# Fitting a minibinder to a bacterial DUF465 protein

A helical surface that mixes leucines and tyrosines with lysines and carboxylates poses a chemical problem: a partner must shield the nonpolar groups from water without leaving buried charges unpaired. Here that surface belongs to a bacterial DUF465 domain-containing protein, and the partner is a 94-residue minibinder. All structures and binding effects are computed estimates, and only experiments could confirm them.

Target sequence: MTFFGIFYTISFTIPMDNVESTEEIYKQYQGQHATMERRIRMLLKKSYLTEAEEREIKVLKKKKLYYKDLMENLANSLKRKEKH

Starting binder: DEARRLLRELRRQSREGGPDPRLIRRFASLIEEALREAEREGDPRAFAEASYYIVLARKALRLRGIPEDARRELERLIRRLLEAQERAIEKAAQ

Predicted starting complex, target first:
């Protein structure tokens, strides 16, 4: 009884129309993007930023955009290629 | 497109008697070509097509009958591609 209840709960919380977001590589990029977003947010809460921290924010913003681009391009490639 | 056709054939062969090692080698060769092209370009956006090959390679790794040496080769290529991608992003973000 307990194993079925746990599995059912997990299945209910995962949207079925987000199958491509569960792909291992897509999730890996998504994790990188989220980590960089969290780091940027934490740095931006500080009253003062060192020169190194300002440089870090600039680098993180660029990296975040590259990972977002990879996710979007991967999703588009999977959609386009599967139709063919 | 060739990679998708190869994966379909490998999937069919997996159900019938095991994937042909020569077809697996051709599949791995396509992935390596994509990796080399992305490395030459240096632009992280060039890796978008290579990421597609990683998805196909991981689907192939889930097939029954993949020889162990072929499995290790595909896993190595996936690792190399992800590492090259990360290096390209790091360099471009400086």
């Amino acid at each position: 009884m307990t194993f079925f209840g746990i599995f059912y709960t997990i299945s209910f919380t995962i949207p079925m129309d987000n199958v491509e977001s569960t792909e291992e590589i897509y999730k890996q990029y998504q994790g990188q993007h989220a980590t960089m977003e969290r780091r940027i947010r934490m740095l931006l809460k500080k009253s003062y930023l060192t020169e190194a921290e300002e440089r870090e924010i600039k680098v993180l913003k660029k990296k975040k955009l590259y990972y977002k681009d990879l996710m979007e391009n991967l999703a588009n490639s999977l959609k386009r290629k599967e139709k063919h | 497109d060739e990679a998708r056709r190869l994966l379909r054939e490998l999937r069919r062969q997996s159900r019938e008697g095991g994937p042909d090692p020569r077809l697996i080698r051709r599949f791995a060769s396509l992935i390596e070509e994509a990796l080399r092209e992305a490395e030459r370009e240096g632009d992280p956006r060039a890796f978008a097509e290579a990421s597609y090959y990683i998805v196909l390679a991981r689907k192939a790794l889930r097939l029954r009958g993949i020889p162990e040496d072929a499995r290790r080769e595909l896993e190595r290529l996936i690792r190399r591609l992800l590492e090259a991608q990360e290096r390209a992003i790091e360099k471009a973000a400086q």

Every mutation is in the binder, whose helices 3 and 4 form most of the starting interface. Each mutant is built on the current lead and compared with it.

## 1. I24A

With I24A, predicted affinity rises, and the mutant becomes the current lead. Neither side chain at this helix 2 position holds a target contact, so the effect is presumably indirect. The binder shifts: its G42 backbone hydrogen-bonds to target Y66 and its P44 meets target D69 and L70, while its R45 and R58 lose their salt bridges.

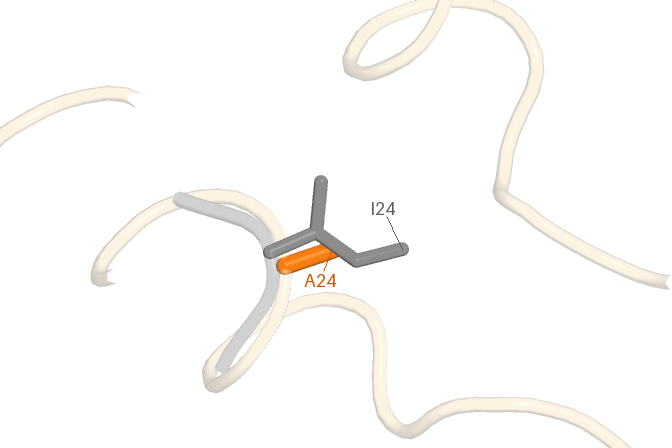
I24A, with the old side chain gray and the new one orange; target residues, blue in the close-ups, are too distant to appear here. Only one of the repeated predictions is pictured each time, with dashes for its possible hydrogen bonds; the description keeps to bonds found in a majority of the models.

## 2. R45G, F47Y, E86K

This mutant is far inferior by the score. In helix 3, G45 gives up most of the arginine's contact with target N73, and glycine may also destabilize the helix. Y47, like F47, only grazes target Y66 and L70, and position 86 in helix 4 stays unengaged. Binder Y52 also loses target L78.

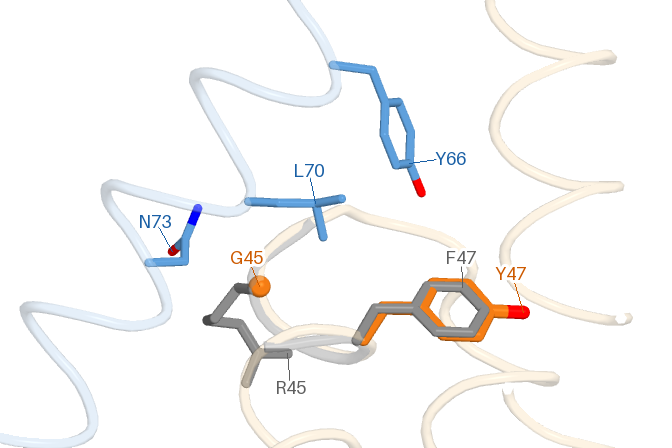
F47Y and R45G with target Y66, L70 and N73.

## 3. Y52A, R79P, E90R

Predicted binding is much weaker. Alanine removes the helix 3 ring that lay against target L78 and K81, and the pose shifts. In helix 4, R90 replaces a salt bridge to target K63 with a meeting of like charges. Position 79 has no steady target contact, but proline could disrupt its helix.

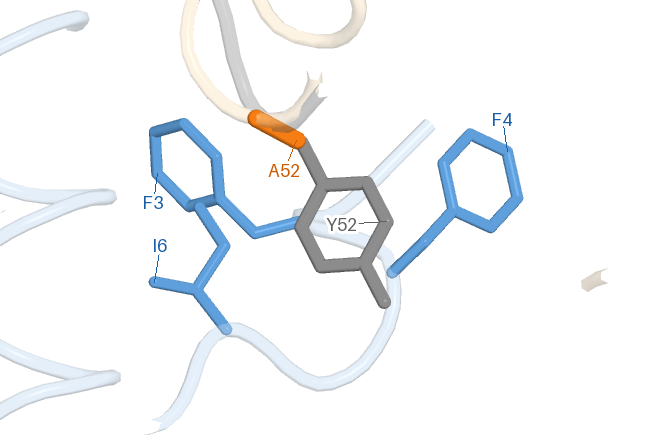
Y52A with target F3, F4 and I6, the old binder overlaid on the new pose.

## 4. R4L, A48L, K59Q, E90R

Predicted affinity falls sharply, and no reliable complex emerges. The mutations remove R4's hydrogen bond from helix 1 to the target K81 backbone and E90's pairing with target K63. In helix 3, leucine may crowd the space that A48 occupies against target N73 and L74. Binder K59 only brushed target E20.

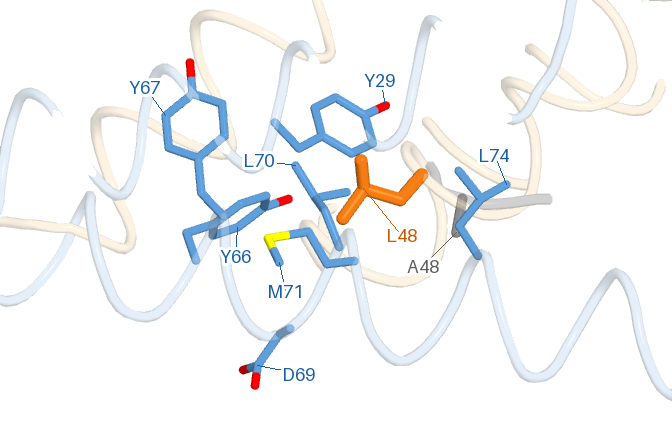
A48L overlaid on the earlier pose, with target residues including Y29, L70 and L74.

## 5. R58A

This single mutation is expected to reduce affinity greatly. R58, in helix 3, donates a hydrogen bond to the backbone of target D17. Alanine cannot, and the binder adopts a different pose in which A58 merely skims target E20, S21, T22 and I25. The long polar side chain probably helps position the binder.

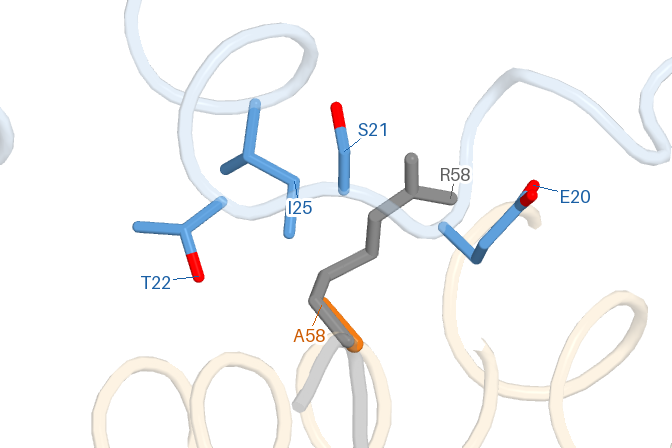
R58A with target E20, S21, T22 and I25, the old binder overlaid on the new pose.

## 6. F47H, E90D, Q94S

The score places this mutant far below the current lead. H47 keeps the faint contacts with target Y66 and L70, and D90 still pairs with target K63. The binder's last residue loses its backbone hydrogen bond to target K62, and its L82 leaves target M16. These modest changes do not readily explain so large a drop.

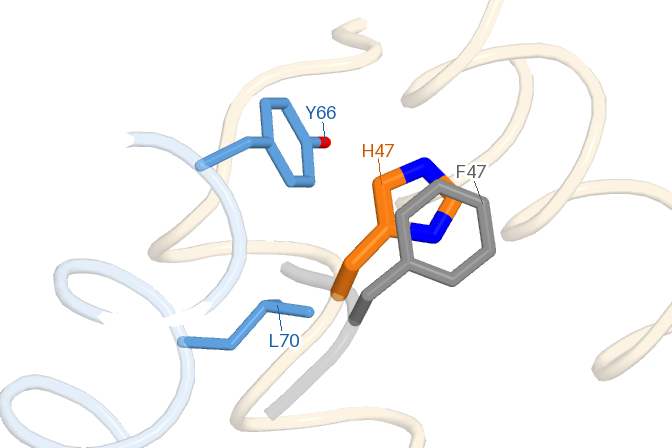
F47H with target Y66 and L70.

## 7. I89V

Predicted affinity is about unchanged, and the current lead stays. Valine is one carbon smaller but still branched and nonpolar, and from helix 4 it contacts the same target K63, Y66 and Y67. Elsewhere, binder R4 loses its hydrogen bond and Y52 loses target L78, at no evident net cost.

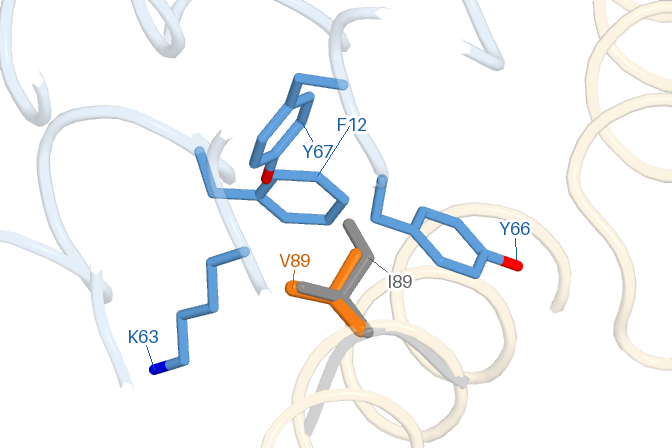
I89V with target F12, K63, Y66 and Y67.

## 8. Q85H, E86D, I89A

These helix 4 mutations make predicted binding far weaker, leaving the pose uncertain. Histidine may not reproduce Q85's hydrogen bond to target Y29, and alanine offers the target's Y66 and Y67 much less surface than isoleucine. E86 had no steady contact to lose. No single mutation can be blamed.

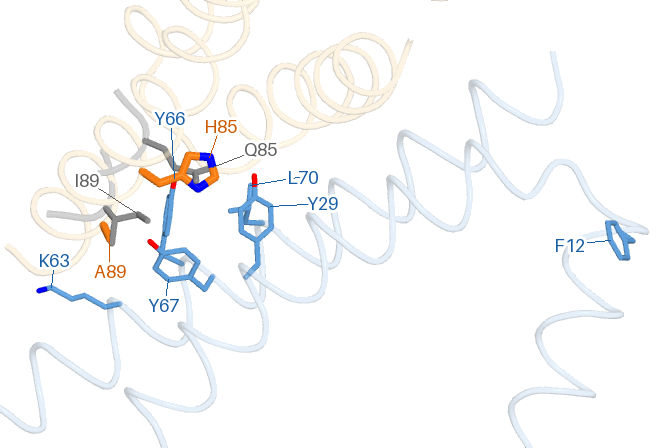
I89A and Q85H with target residues including Y29, K63, Y66 and Y67.

## 9. R4Y, E49H, V55F

Predicted affinity falls. Y4 loses the hydrogen bond to target K81. In helix 3, H49 gives up the glutamate's hydrogen bond to target S77 and salt bridges to R80 and K81. V55 rested against target S21, T22 and I25; the larger F55 reaches N18, S21, I25 and L78 in a shifted pose, apparently without repaying the polar losses.

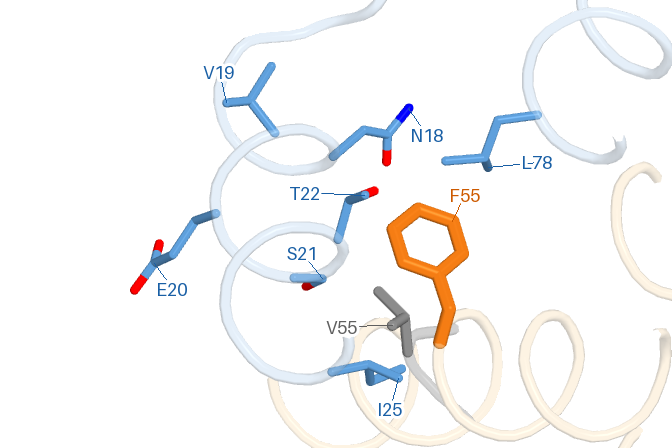
V55F with target residues including N18, S21, I25 and L78.

## 10. D1V, A88I, A93L

This mutant is markedly inferior by the score. In helix 4, I88 grazes target Y66 as alanine did, while position 93 trades target V59 for K62 and retains K63. V1 loses a faint contact with target K81. The binder docks differently, perhaps because the added bulk fits the old arrangement poorly.

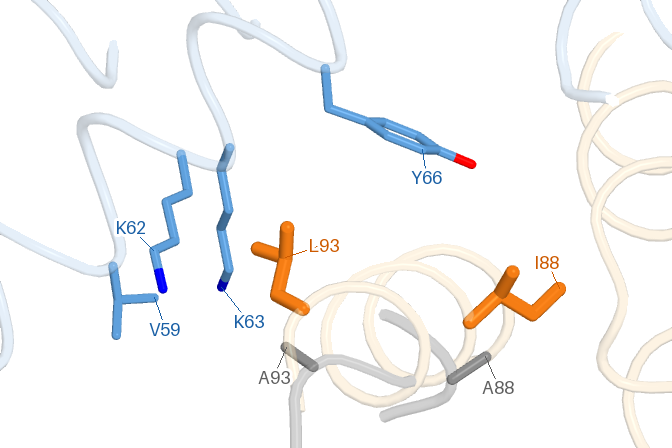
A93L and A88I with target V59, K62, K63 and Y66, the old binder overlaid on the new pose.

## 11. R4D, Y52L, A84S

Predicted binding is stronger, and all three mutations enter the current lead. D4 forms a salt bridge with target K81, which binder E49 relinquishes. L52 contacts target T22 and L74, where tyrosine met L78 and K81. Position 84, in helix 4, remains unengaged. Charge pairing and a better nonpolar fit are both plausible causes, but neither is isolated.

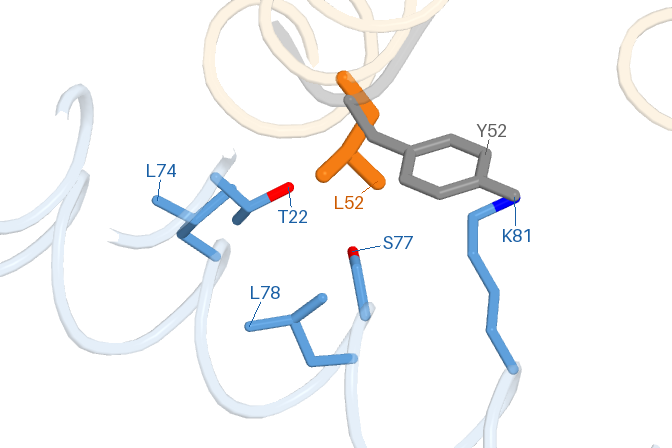
Y52L with target T22, L74, S77, L78 and K81.

## 12. D4E, P44V, A48R, E49I

Together these are expected to reduce affinity. E4 loses the salt bridge to target K81, and I49 loses the polar links to target S77 and R80. In helix 3, V44 keeps target Y66 but not D69 or L70. R48 gains a salt bridge to target D69 and a backbone hydrogen bond to N73, yet leaves L74 as the pose shifts.

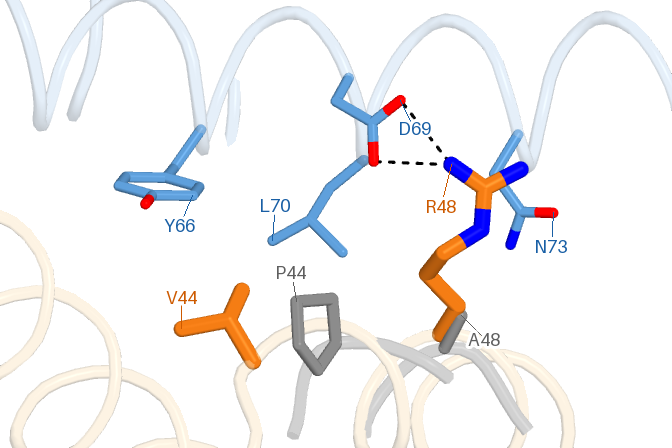
A48R and P44V with target Y66, D69, L70 and N73, the old binder overlaid on the new pose.

## 13. G42L, A48L, L52K, R62L

Predicted affinity drops steeply. Loop residue 42 loses its backbone hydrogen bond to target Y66. In helix 3, K52 abandons target T22 and L74, plausibly because its charge prefers water, and L62 cannot keep arginine's salt bridge to target E20. In the shifted pose, L48 meets target D69, L70 and N73 but no longer L74.

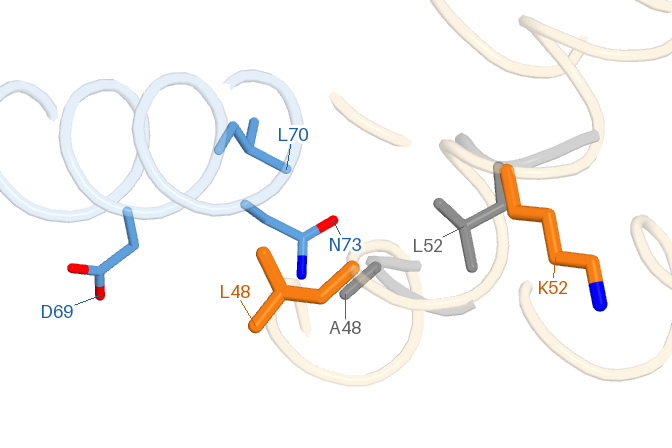
A48L and L52K with target D69, L70 and N73, the old binder overlaid on the new pose.

## 14. D1W, S51Y, R58Y, A93H

The mutant is far inferior by the score, with no dependable docking. Rings replace S51, in helix 3 against target I25, and A93, against target K63, so crowding is a possible cause. In the current lead, D1 only brushes target K81, and R58 only skims target D17 through E20.

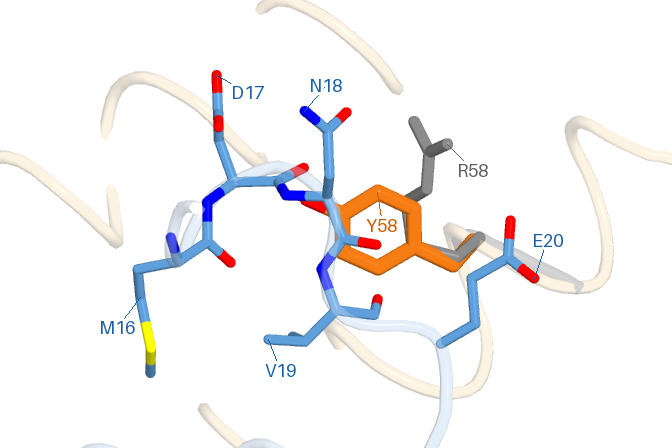
R58Y overlaid on the earlier pose, with target M16 through E20.

## 15. E49I, Q85I, E90D, A93E

Predicted binding is weaker. I49 again forfeits target S77 and R80. I85 contacts target Y29, Y66 and Y67 but cannot hydrogen-bond to Y29. D90 loses the salt bridge to target K63, and E93 leaves K63 to graze K62. Binder E86 picks up target K63 and Y67, seemingly too little compensation.

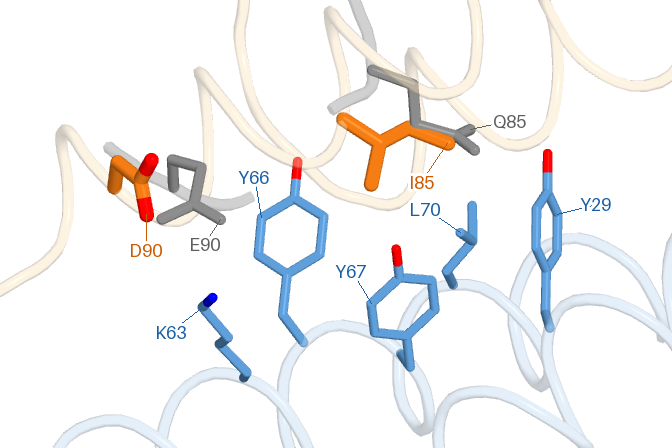
Q85I and E90D with target Y29, K63, Y66, Y67 and L70.

## 16. A48I, R62H, I78R, I89D

A large fall in affinity is predicted, and the binder cannot be placed with confidence. D89 puts a charge where isoleucine covered target Y66 and Y67, and I48 adds bulk beside target N73 and L74. H62 probably sacrifices the pairing with target E20. R78 replaces a helix 4 isoleucine that touched target D17.

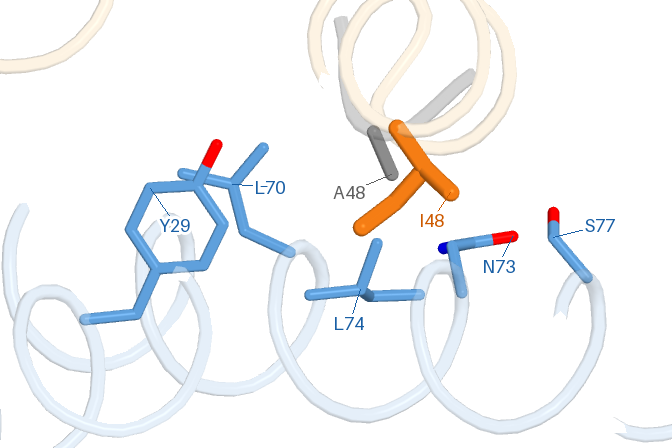
A48I overlaid on the earlier pose, with target Y29, L70, N73, L74 and S77.

## 17. S51E

Predicted binding is much weaker, and the pose becomes unreliable. Serine fits against the nonpolar target I25. Glutamate is both larger and charged, so it may clash or pay heavily for shedding water. Tyrosine here also accompanied an uncertain pose, which suggests that space is limited.

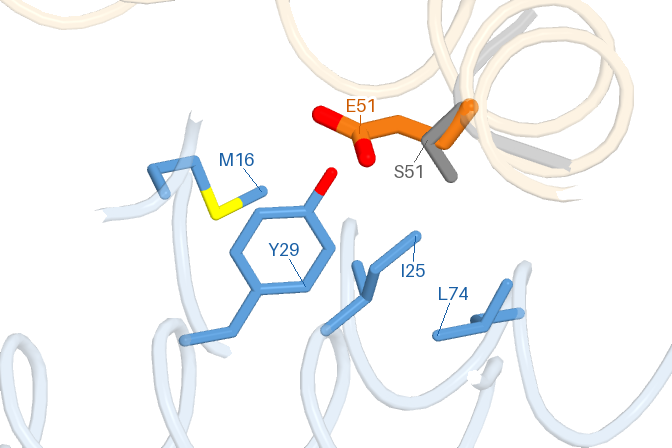
S51E overlaid on the earlier pose, with target M16, I25, Y29 and L74.

## 18. I89V

On this background too, I89V is about level by the score and is not adopted. Valine preserves the contacts with target K63, Y66 and Y67, while binder R58 gains target V19 and binder Q85 gains target L70. Isoleucine's extra carbon appears dispensable.

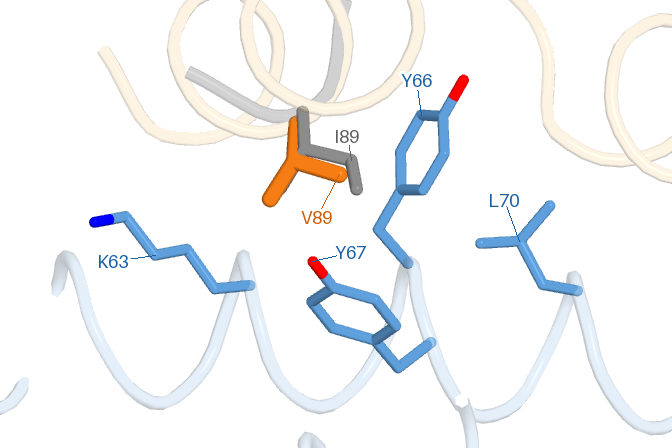
I89V with target K63, Y66, Y67 and L70.

## 19. F47Y, L81F, L82W, A92F

These mutations are expected to enhance affinity, and the mutant becomes the current lead. In helix 4, W82 lies against target I25, Q28 and Y29, whereas leucine met M16 and D17. F92 keeps target Y66 and adds K62. F81 newly grazes target Y29, Y47 remains peripheral, and binder I78 leaves target D17. The broad rings at 82 and 92 may cover more surface, although the credit cannot be divided.

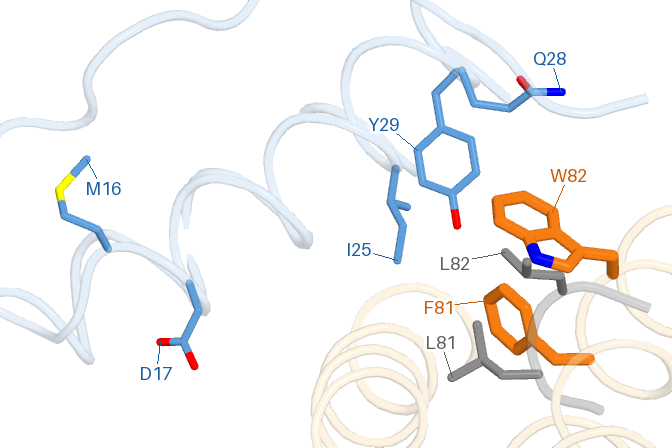
L82W and L81F with target M16, D17, I25, Q28 and Y29.

## What the target asks of a binder

The best design carries I24A, R4D, Y52L, A84S, F47Y, L81F, L82W and A92F. It is far superior to the start by the score, and its interface is predicted with confidence.

Final binder: DEADRLLRELRRQSREGGPDPRLARRFASLIEEALREAEREGDPRAYAEASLYIVLARKALRLRGIPEDARRELERLIRRFWESQERAIEKFAQ

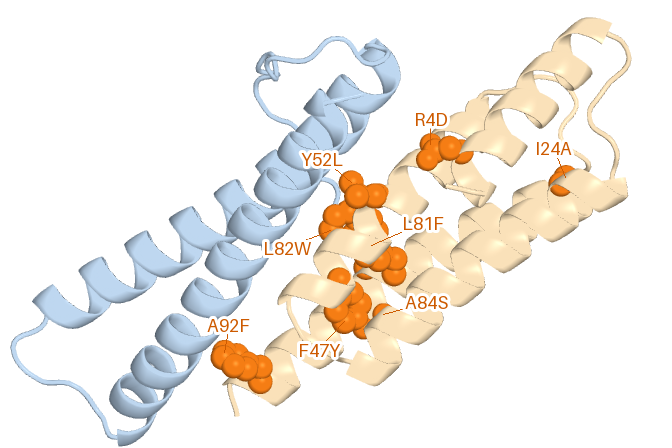
The final complex, with the target pale blue, the binder pale orange and side chains that differ from the start as orange spheres.

The predictions favor compact side chains along binder helix 3: P44 against target Y66 and L70, A48 against N73 and L74, and S51 against I25, with nonpolar L52 at target L74 and V55 at S21 and T22. Helix 4 accommodates larger groups: W82 at target I25 and Y29, isoleucine or valine at 89 against target Y66 and Y67, and F92 at target K62 and Y66.

They also favor polar partners around this core. Binder R58 ends up paired with target E24, and E90 with target K63. Binder Q85 hydrogen-bonds to target Y29, and the G42 and Q94 backbones to target Y66 and K62, respectively.

The clearest things to avoid are glutamate at binder position 51 and alanine at 58, each of which alone greatly weakens predicted binding. Evidence from combined mutations is less direct, but argues against enlarging A48 or A93, placing charge at 52 or 89, and replacing E49 or E90.